Redesigning a nanobody against a bacterial deaminase-reductase domain protein

The target is a bacterial bifunctional deaminase-reductase C-terminal domain-containing protein from Bacteria candidate phyla.

Target sequence: MKTRIVMVMSADGVIAKSSNHNPTEWTSKEDQELYKKITKEAGVMIFGQSTYDAIGMPLPGRLNIVLTRENRQDIPGTLEHKQGDLKLILEDLAKRGFKLVIIGGGTIVNSRFLEAGLVDELQLTIEPKLFGAGLRLFDQIDVNIDLELIEVVKLNDNTLNLIYKIKKTSNL

Starting nanobody, numbered sequentially rather than by an antibody scheme: EVQLVESGGGLVQAGESLRLSCAASGSIFSISIAGWYRQPPGKQREGVAAILSEDWILYAESVKGRFAISKANAKNTVYLQMNSLRPEDTAVYYCKVLTRSGVYWGQGTQVTVSS

Computed backbone of the complex, before any changes:
């Protein structure tokens, strides 16, 4: 089973101007359609609580896993609320037959998975925007990790999608 | 700062239609994500419909094809058209909106569908 972070960002590496900044306001249709396709094909996504609360409903056609300390009601096969050890969560998903798990952010969840050495791939859409300040792909982690470029696709005249393999996760 | 006022609930017979409205006031930001949620008697609150963008609308399976969510940004108002109502649709209906200032919930409006 592989774990992939899938995120869209500005050319200067900003994923949102604030926690309330809906990506669909500034991201391309091609990115949004790719996101829907990839996450449906994987069949499972993991979100942070703030990201899920902004959406407010499980995305159809896939298992939605929300990382939260709150006791919330699950919907079998559709929506699950998890906390604790990320490695155990991924081991459970592997036993359930998933081949690819999408990490859909936000910044804190991405950082937790990367720091734990639990990310195999990074798929980034680069939109033709500069925001300067805002939320980054990762926050407050001190890493130096080499990447291997697997694929580059132009989604439209001004938007790129990049797939990287994470080469080294032994240092914390 | 932001207040949501729901309207359009009430008592109807099975097979009839209702249109819920949710007007946002006190916000200088437009509605970005909008949704409707319901709490049936003795049950947990559940998602009914959400607009993530003009081209990305979500529906609960139980309402798909019967309900339609929409928004009018010029009026800062969210709508839920509920057609072919069933007794199982009986619930308190809540609107939720995301703006750049935060997430806001309405107080709820009762919908009761009699057989």

Every structure and every effect on binding described here is predicted by computation, not measured.

What does the binder change A50V do? A50, in CDR2, rests against target M57. The modelled interface improves, and this variant becomes the running best. V50 still meets M57, while binder S32 gains packing against target E25. Valine's two extra methyl groups probably fill the space beside the nonpolar methionine more fully.

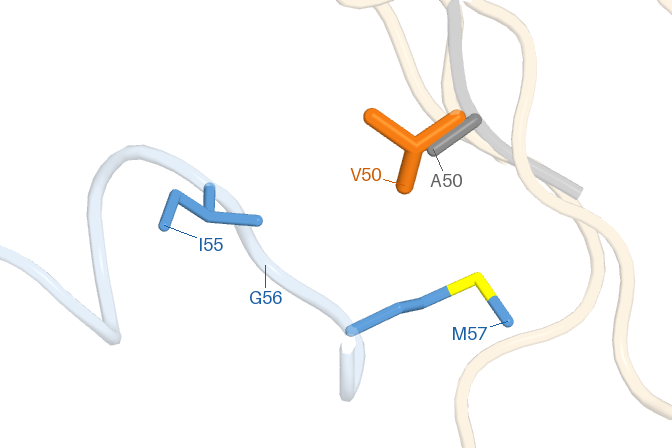
A50V is shown with the old side chain in gray, the new one in orange, and target I55, G56 and M57 in blue. Here and below, any dashes link polar atoms that lie close in one sampled model; some don't hold up in repeat predictions, and the text doesn't count them.

How does the binder respond to F29S in CDR1? F29 has no lasting contact with the target. The change is predicted to be tolerated, but brings no gain and is not kept. S29 makes no steady contact either, which may be why losing the ring matters so little.

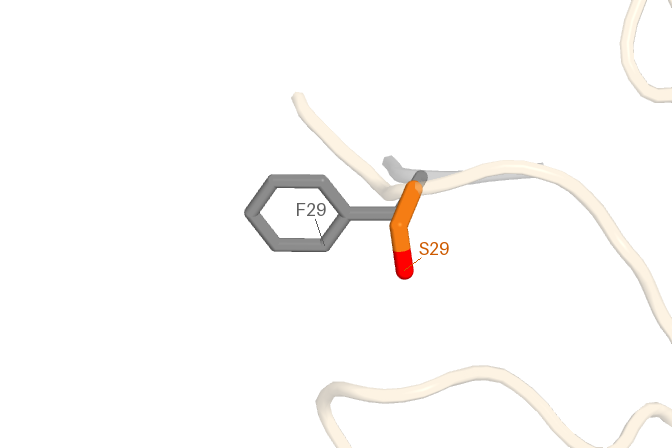
F29S is shown, with no target residue near enough to draw.

What happens with D55G, where the binder's aspartate forms a salt bridge from CDR2 to target K29? The calculation rates it about level with the running best, which stays. G55 only grazes target K36, and the binder loses hydrogen bonds to target N22 and packing against target L59. A new hydrogen bond from binder S53 to target Q32 may offset some of this, and the salt bridge appears dispensable.

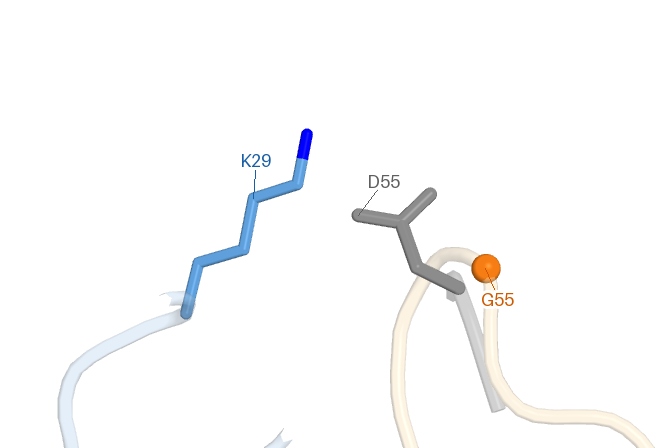
D55G appears beside target K29.

What if S53D, D55L, Y59D and L98E come together? In CDR2, S53 lies against target T24, D55 pairs with target K29 and Y59 brushes target M57, while L98 in CDR3 meets target N20. The set is predicted to be severely damaging and is dropped. The model cannot place this binder reliably. Three new carboxylates may be costly to strip of water or may repel acidic target residues, but no single change can be blamed.

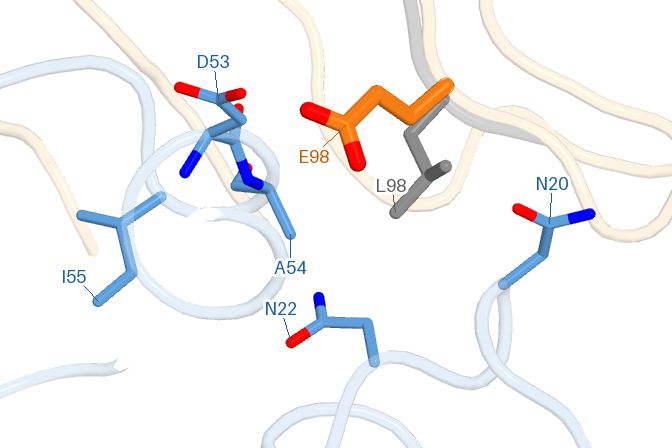
L98E, laid onto the earlier design's pose, is shown with target N20, N22, D53, A54 and I55.

How do L98N and V103I fare in CDR3? L98 sits against target N20, and V103 has no steady partner. The pair is predicted to improve binding and joins V50 in the running best. N98 hydrogen-bonds to the backbone of target A54, and I103 lightly touches target D53 and A54. Elsewhere, hydrogen bonds to target Q32 and K36 appear, while others to target E25 and N22 disappear. A neutral amide plausibly suits the exposed backbone better than leucine, though the round does not separate the two changes.

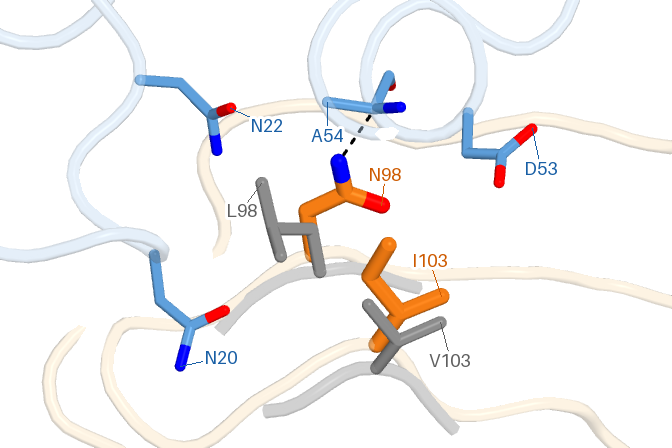
L98N and V103I are drawn with target N20, N22, D53 and A54.

What comes of combining S32Y, V50T, S53D and R100T? Binder S32 and S53 hydrogen-bond to target N22 and Q32 respectively, and V50 touches target M57. Binder R100 bonds to target N20 and H21 and forms a salt bridge with target E25. The calculation strongly disfavors the combination, so it is discarded. No dependable binding arrangement emerges. Crowding by tyrosine, added polarity beside methionine and a more negative charge are all possible causes.

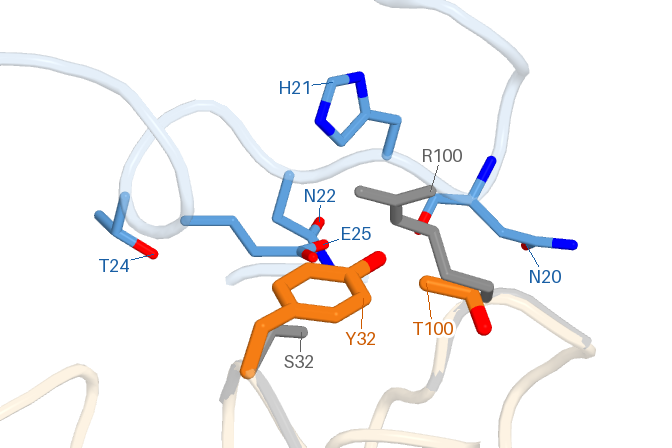
S32Y and R100T, overlaid on the earlier design's pose, appear with target N20, H21, N22, T24 and E25.

Where do V50A, L52F, N98G and I103E lead? Binder V50 contacts target M57, and L52 leans on target I55 while its backbone bonds to target T24. Binder N98 bonds to target A54, and I103 skims target D53 and A54. By the model, this variant is far less likely to bind, and the running best stands. Its placement is too uncertain to read contacts from. It reverses the favorable A50V and removes the amide at 98, and it may also crowd position 52 and bring like charges together near target D53.

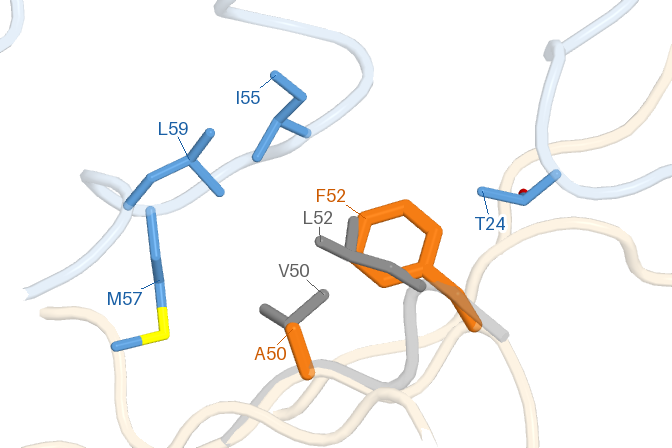
L52F and V50A, set onto the earlier design's pose, are shown with target T24, I55, M57 and L59.

What is the effect of S32R, N98K, T99N and R100N? Binder S32 engages target N22 and E25, N98 bonds to target A54, T99 grazes target N20, and R100 reaches target N20, H21 and E25. The modelled interface deteriorates sharply, and none of the changes is kept. K98 bonds to the backbone of target N20 and pairs with target E25, but R32 hardly reaches that glutamate, and N99 and N100 hold no steady contact. Packing against target T24 and L59 is also lost. The new salt bridge apparently cannot make up for the wider disruption.

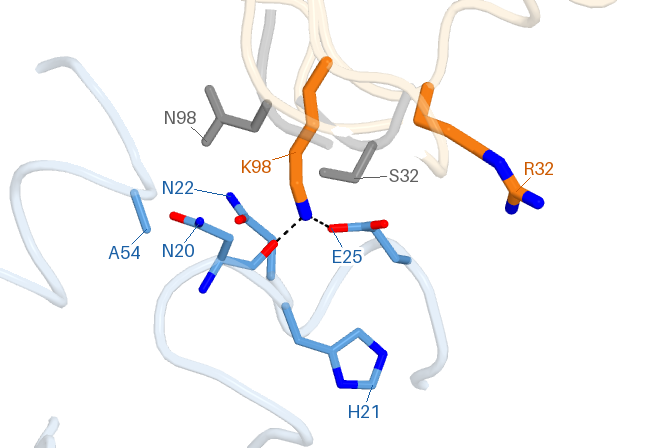
N98K and S32R are drawn with target N20, H21, N22, E25 and A54.

Does E54P alter the picture? Binder E54, in CDR2, makes only glancing contact with target K29. Predicted binding is essentially unchanged, and the change is not adopted. P54 has no steady target contact, suggesting that the glutamate contributes little and that the loop can accommodate proline's restricted backbone.

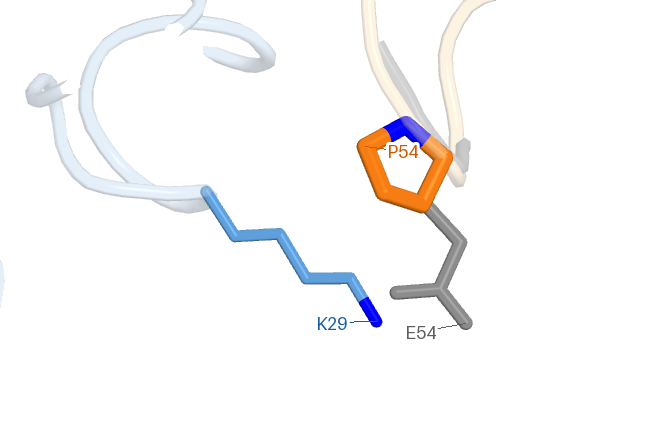
E54P appears with target K29.

What follows from W56D with R100Y? Binder W56 lies against target Q32, Y35, K36 and L59, while R100 engages target N20, H21 and E25. The pair is predicted to impair binding greatly and is rejected. D56 forms a salt bridge with target K36, and Y100 hydrogen-bonds to target H21 and E25, but bonds from other binder residues to target N22, Q32 and K36 vanish. Losing tryptophan's broad ring is the likeliest cause, although neither change is tested alone.

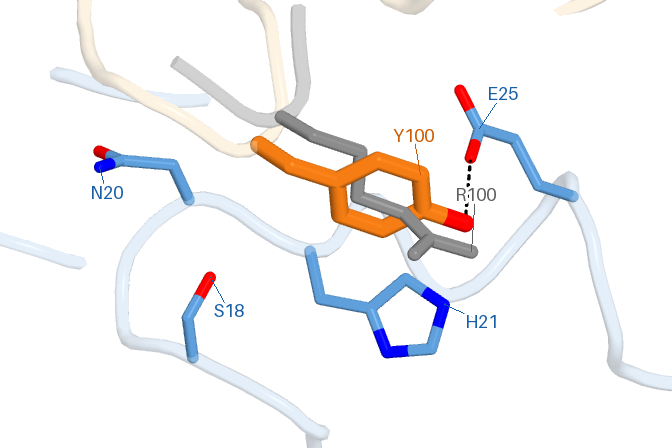
R100Y is shown among target S18, N20, H21 and E25.

How does F29S behave now that the binder carries N98 and I103? F29 still lacks a regular partner on the target. Again the change is predicted to be tolerated, and the running best stays as it is. S29 likewise finds no partner, consistent with a position outside the interface.

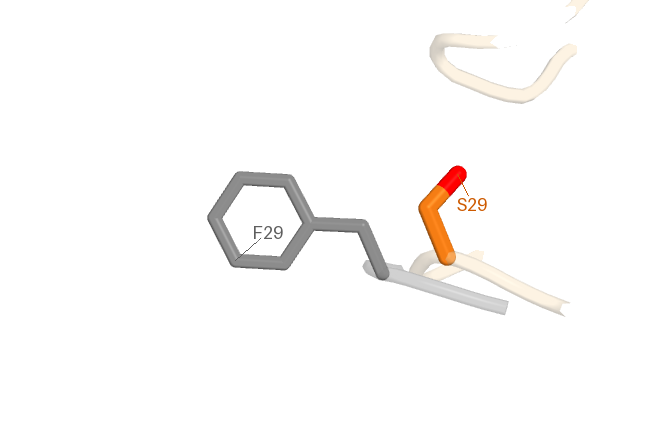
F29S is drawn alone, as no target residue lies close enough.

What about S101R in CDR3, where the serine just brushes target N20? The calculation shows no clear preference, so the change is left out. R101 touches N20 just as lightly, and its added length and charge seem to go unused.

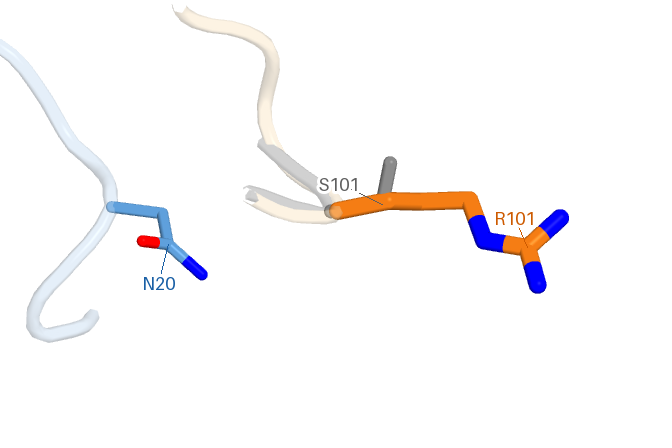
S101R appears beside target N20.

How does the model treat S32Q and S53Q together? Binder S32 bonds to target N22 and rests on target E25, while S53 bonds to target Q32 and rests on target T24. The pair is predicted to be highly damaging and is not retained. Q32 of the binder bonds to target N22 and E25, but Q53 keeps only the contact with target T24. Binder L52 loses its packing against target I55, and the hydrogen bond from framework Y37 shifts from target G56 to I55. The contacts alone hardly explain so large a drop, but the longer side chains may nudge the binder out of place.

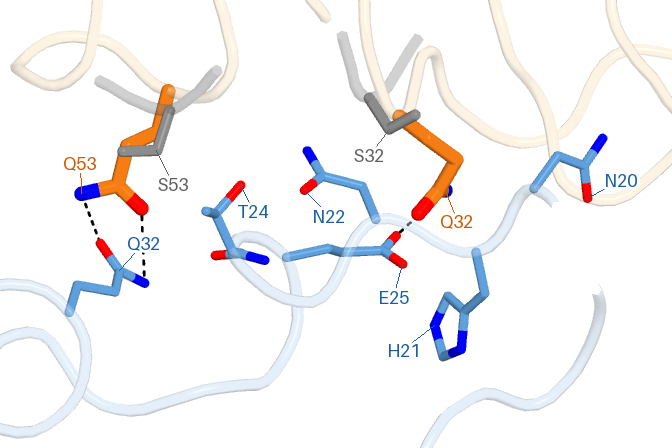
S32Q and S53Q are drawn with target N20, H21, N22, T24, E25 and Q32.

What results from I28D, F29S, D55W and S101R? Binder I28 and F29 have no steady target contact, D55 pairs with target K29 and bonds through its backbone to target K36, and S101 grazes target N20. The set is predicted to be advantageous, and all four changes enter the running best. W55 lies against target K29 and Q32 and keeps the backbone bond, though binder S53 loses its packing against target T24. D28, S29 and R101 add no contacts. Tryptophan covering the hydrocarbon stretches of lysine and glutamine is a plausible reason, since F29S and S101R are each neutral alone, but D55W is never isolated.

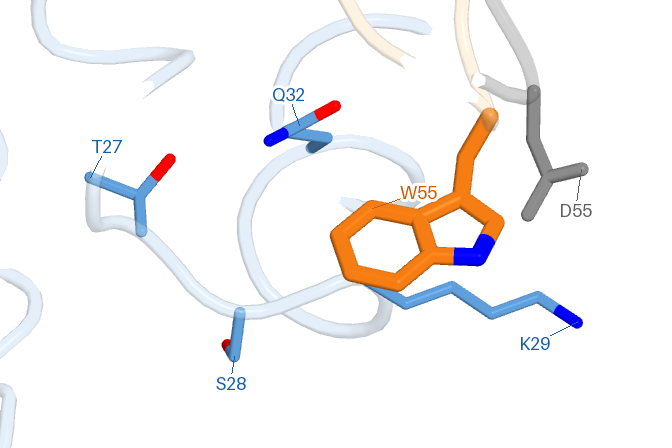
D55W is shown with target T27, S28, K29 and Q32.

What does L58S do in CDR2? The leucine nestles against target M57, L59 and P60. The modelled interface deteriorates, so L58 stays. S58 makes only faint contact with target P60, and a small polar side chain probably cannot cover this nonpolar loop.

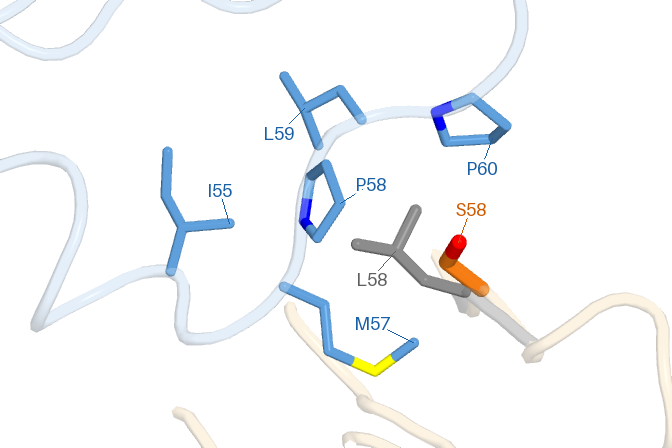
L58S appears with target I55, M57, P58, L59 and P60.

How do I33T, V50M, L58Q and R101Q work out? Binder I33 touches target N22, V50 and L58 share target M57, L58 also meets target L59 and P60, and R101 skims target N20. This variant is strongly disfavored by the calculation and is set aside. The model finds no trustworthy pose for it. Two nonpolar packing residues become polar, and methionine may be too long for position 50, but their separate effects are unknown.

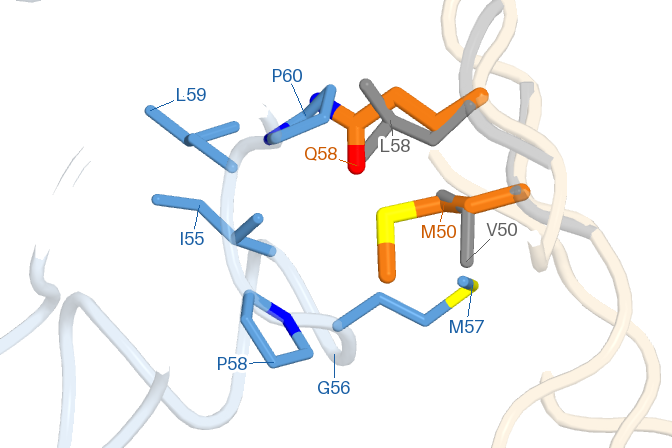
L58Q and V50M, laid onto the earlier design's pose, are shown with target I55 through P60.

What happens with R100S? In the running best, R100 forms a salt bridge with target E25 and a backbone hydrogen bond to target N20. By the model, the variant is about as likely to bind, and arginine is retained. S100 loses the salt bridge but keeps the backbone bond, which suggests that the main chain matters more here than the charge.

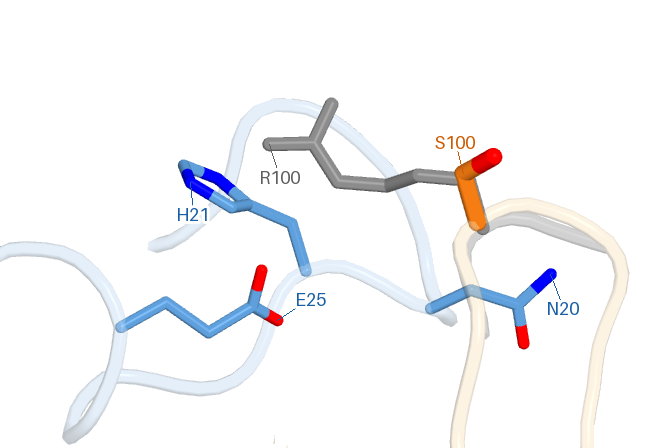
R100S is drawn with target N20, H21 and E25.

The best design overall carries I28D, F29S, A50V, D55W, L98N, S101R and V103I. The calculation favors it by a wide margin over the starting nanobody and models its interface with confidence.

Its sequence is: EVQLVESGGGLVQAGESLRLSCAASGSDSSISIAGWYRQPPGKQREGVAVILSEWWILYAESVKGRFAISKANAKNTVYLQMNSLRPEDTAVYYCKVNTRRGIYWGQGTQVTVSS

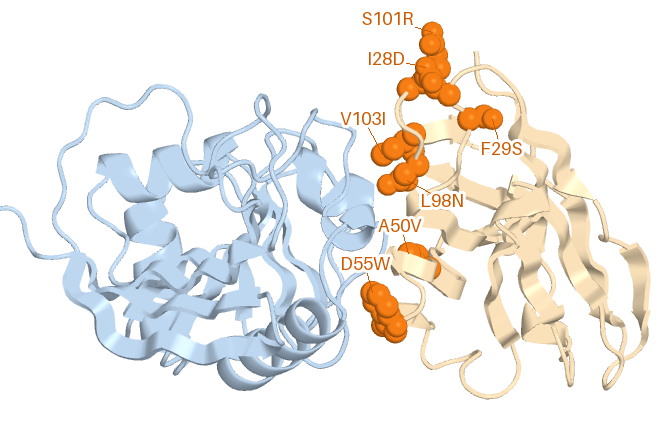
The whole final complex shows the target in pale blue, the binder in pale orange and the side chains that differ from the start as orange spheres.

Against this target, the predictions favor a binder whose CDR2 provides nonpolar packing. That means valine at 50 against target M57, leucine at 52 against target I55, and leucine at 58 across target M57, L59 and P60, with the evidence clearest for 50 and 58. The favored design also lays tryptophans at 55 and 56 along the target helix bearing K29, Q32, Y35 and K36.

Around this core, the predictions favor compact, neutral hydrogen-bonding side chains: serines at binder 32 and 53 for target N22 and Q32, and asparagine at 98 for the backbone of target A54. Binder Y37 and K96 add bonds to the target backbone, while I33 and I103 rest against target N22 and D53. Binder positions 29, 54 and 101 accept the single changes tried, and the salt bridges from 55 and 100 appear optional. The predictions argue against replacing L58 with a small polar residue and, on the less direct evidence of combined changes, against enlarging the two serines, giving up W56, or adding acidic side chains at binder 53, 98 or 103.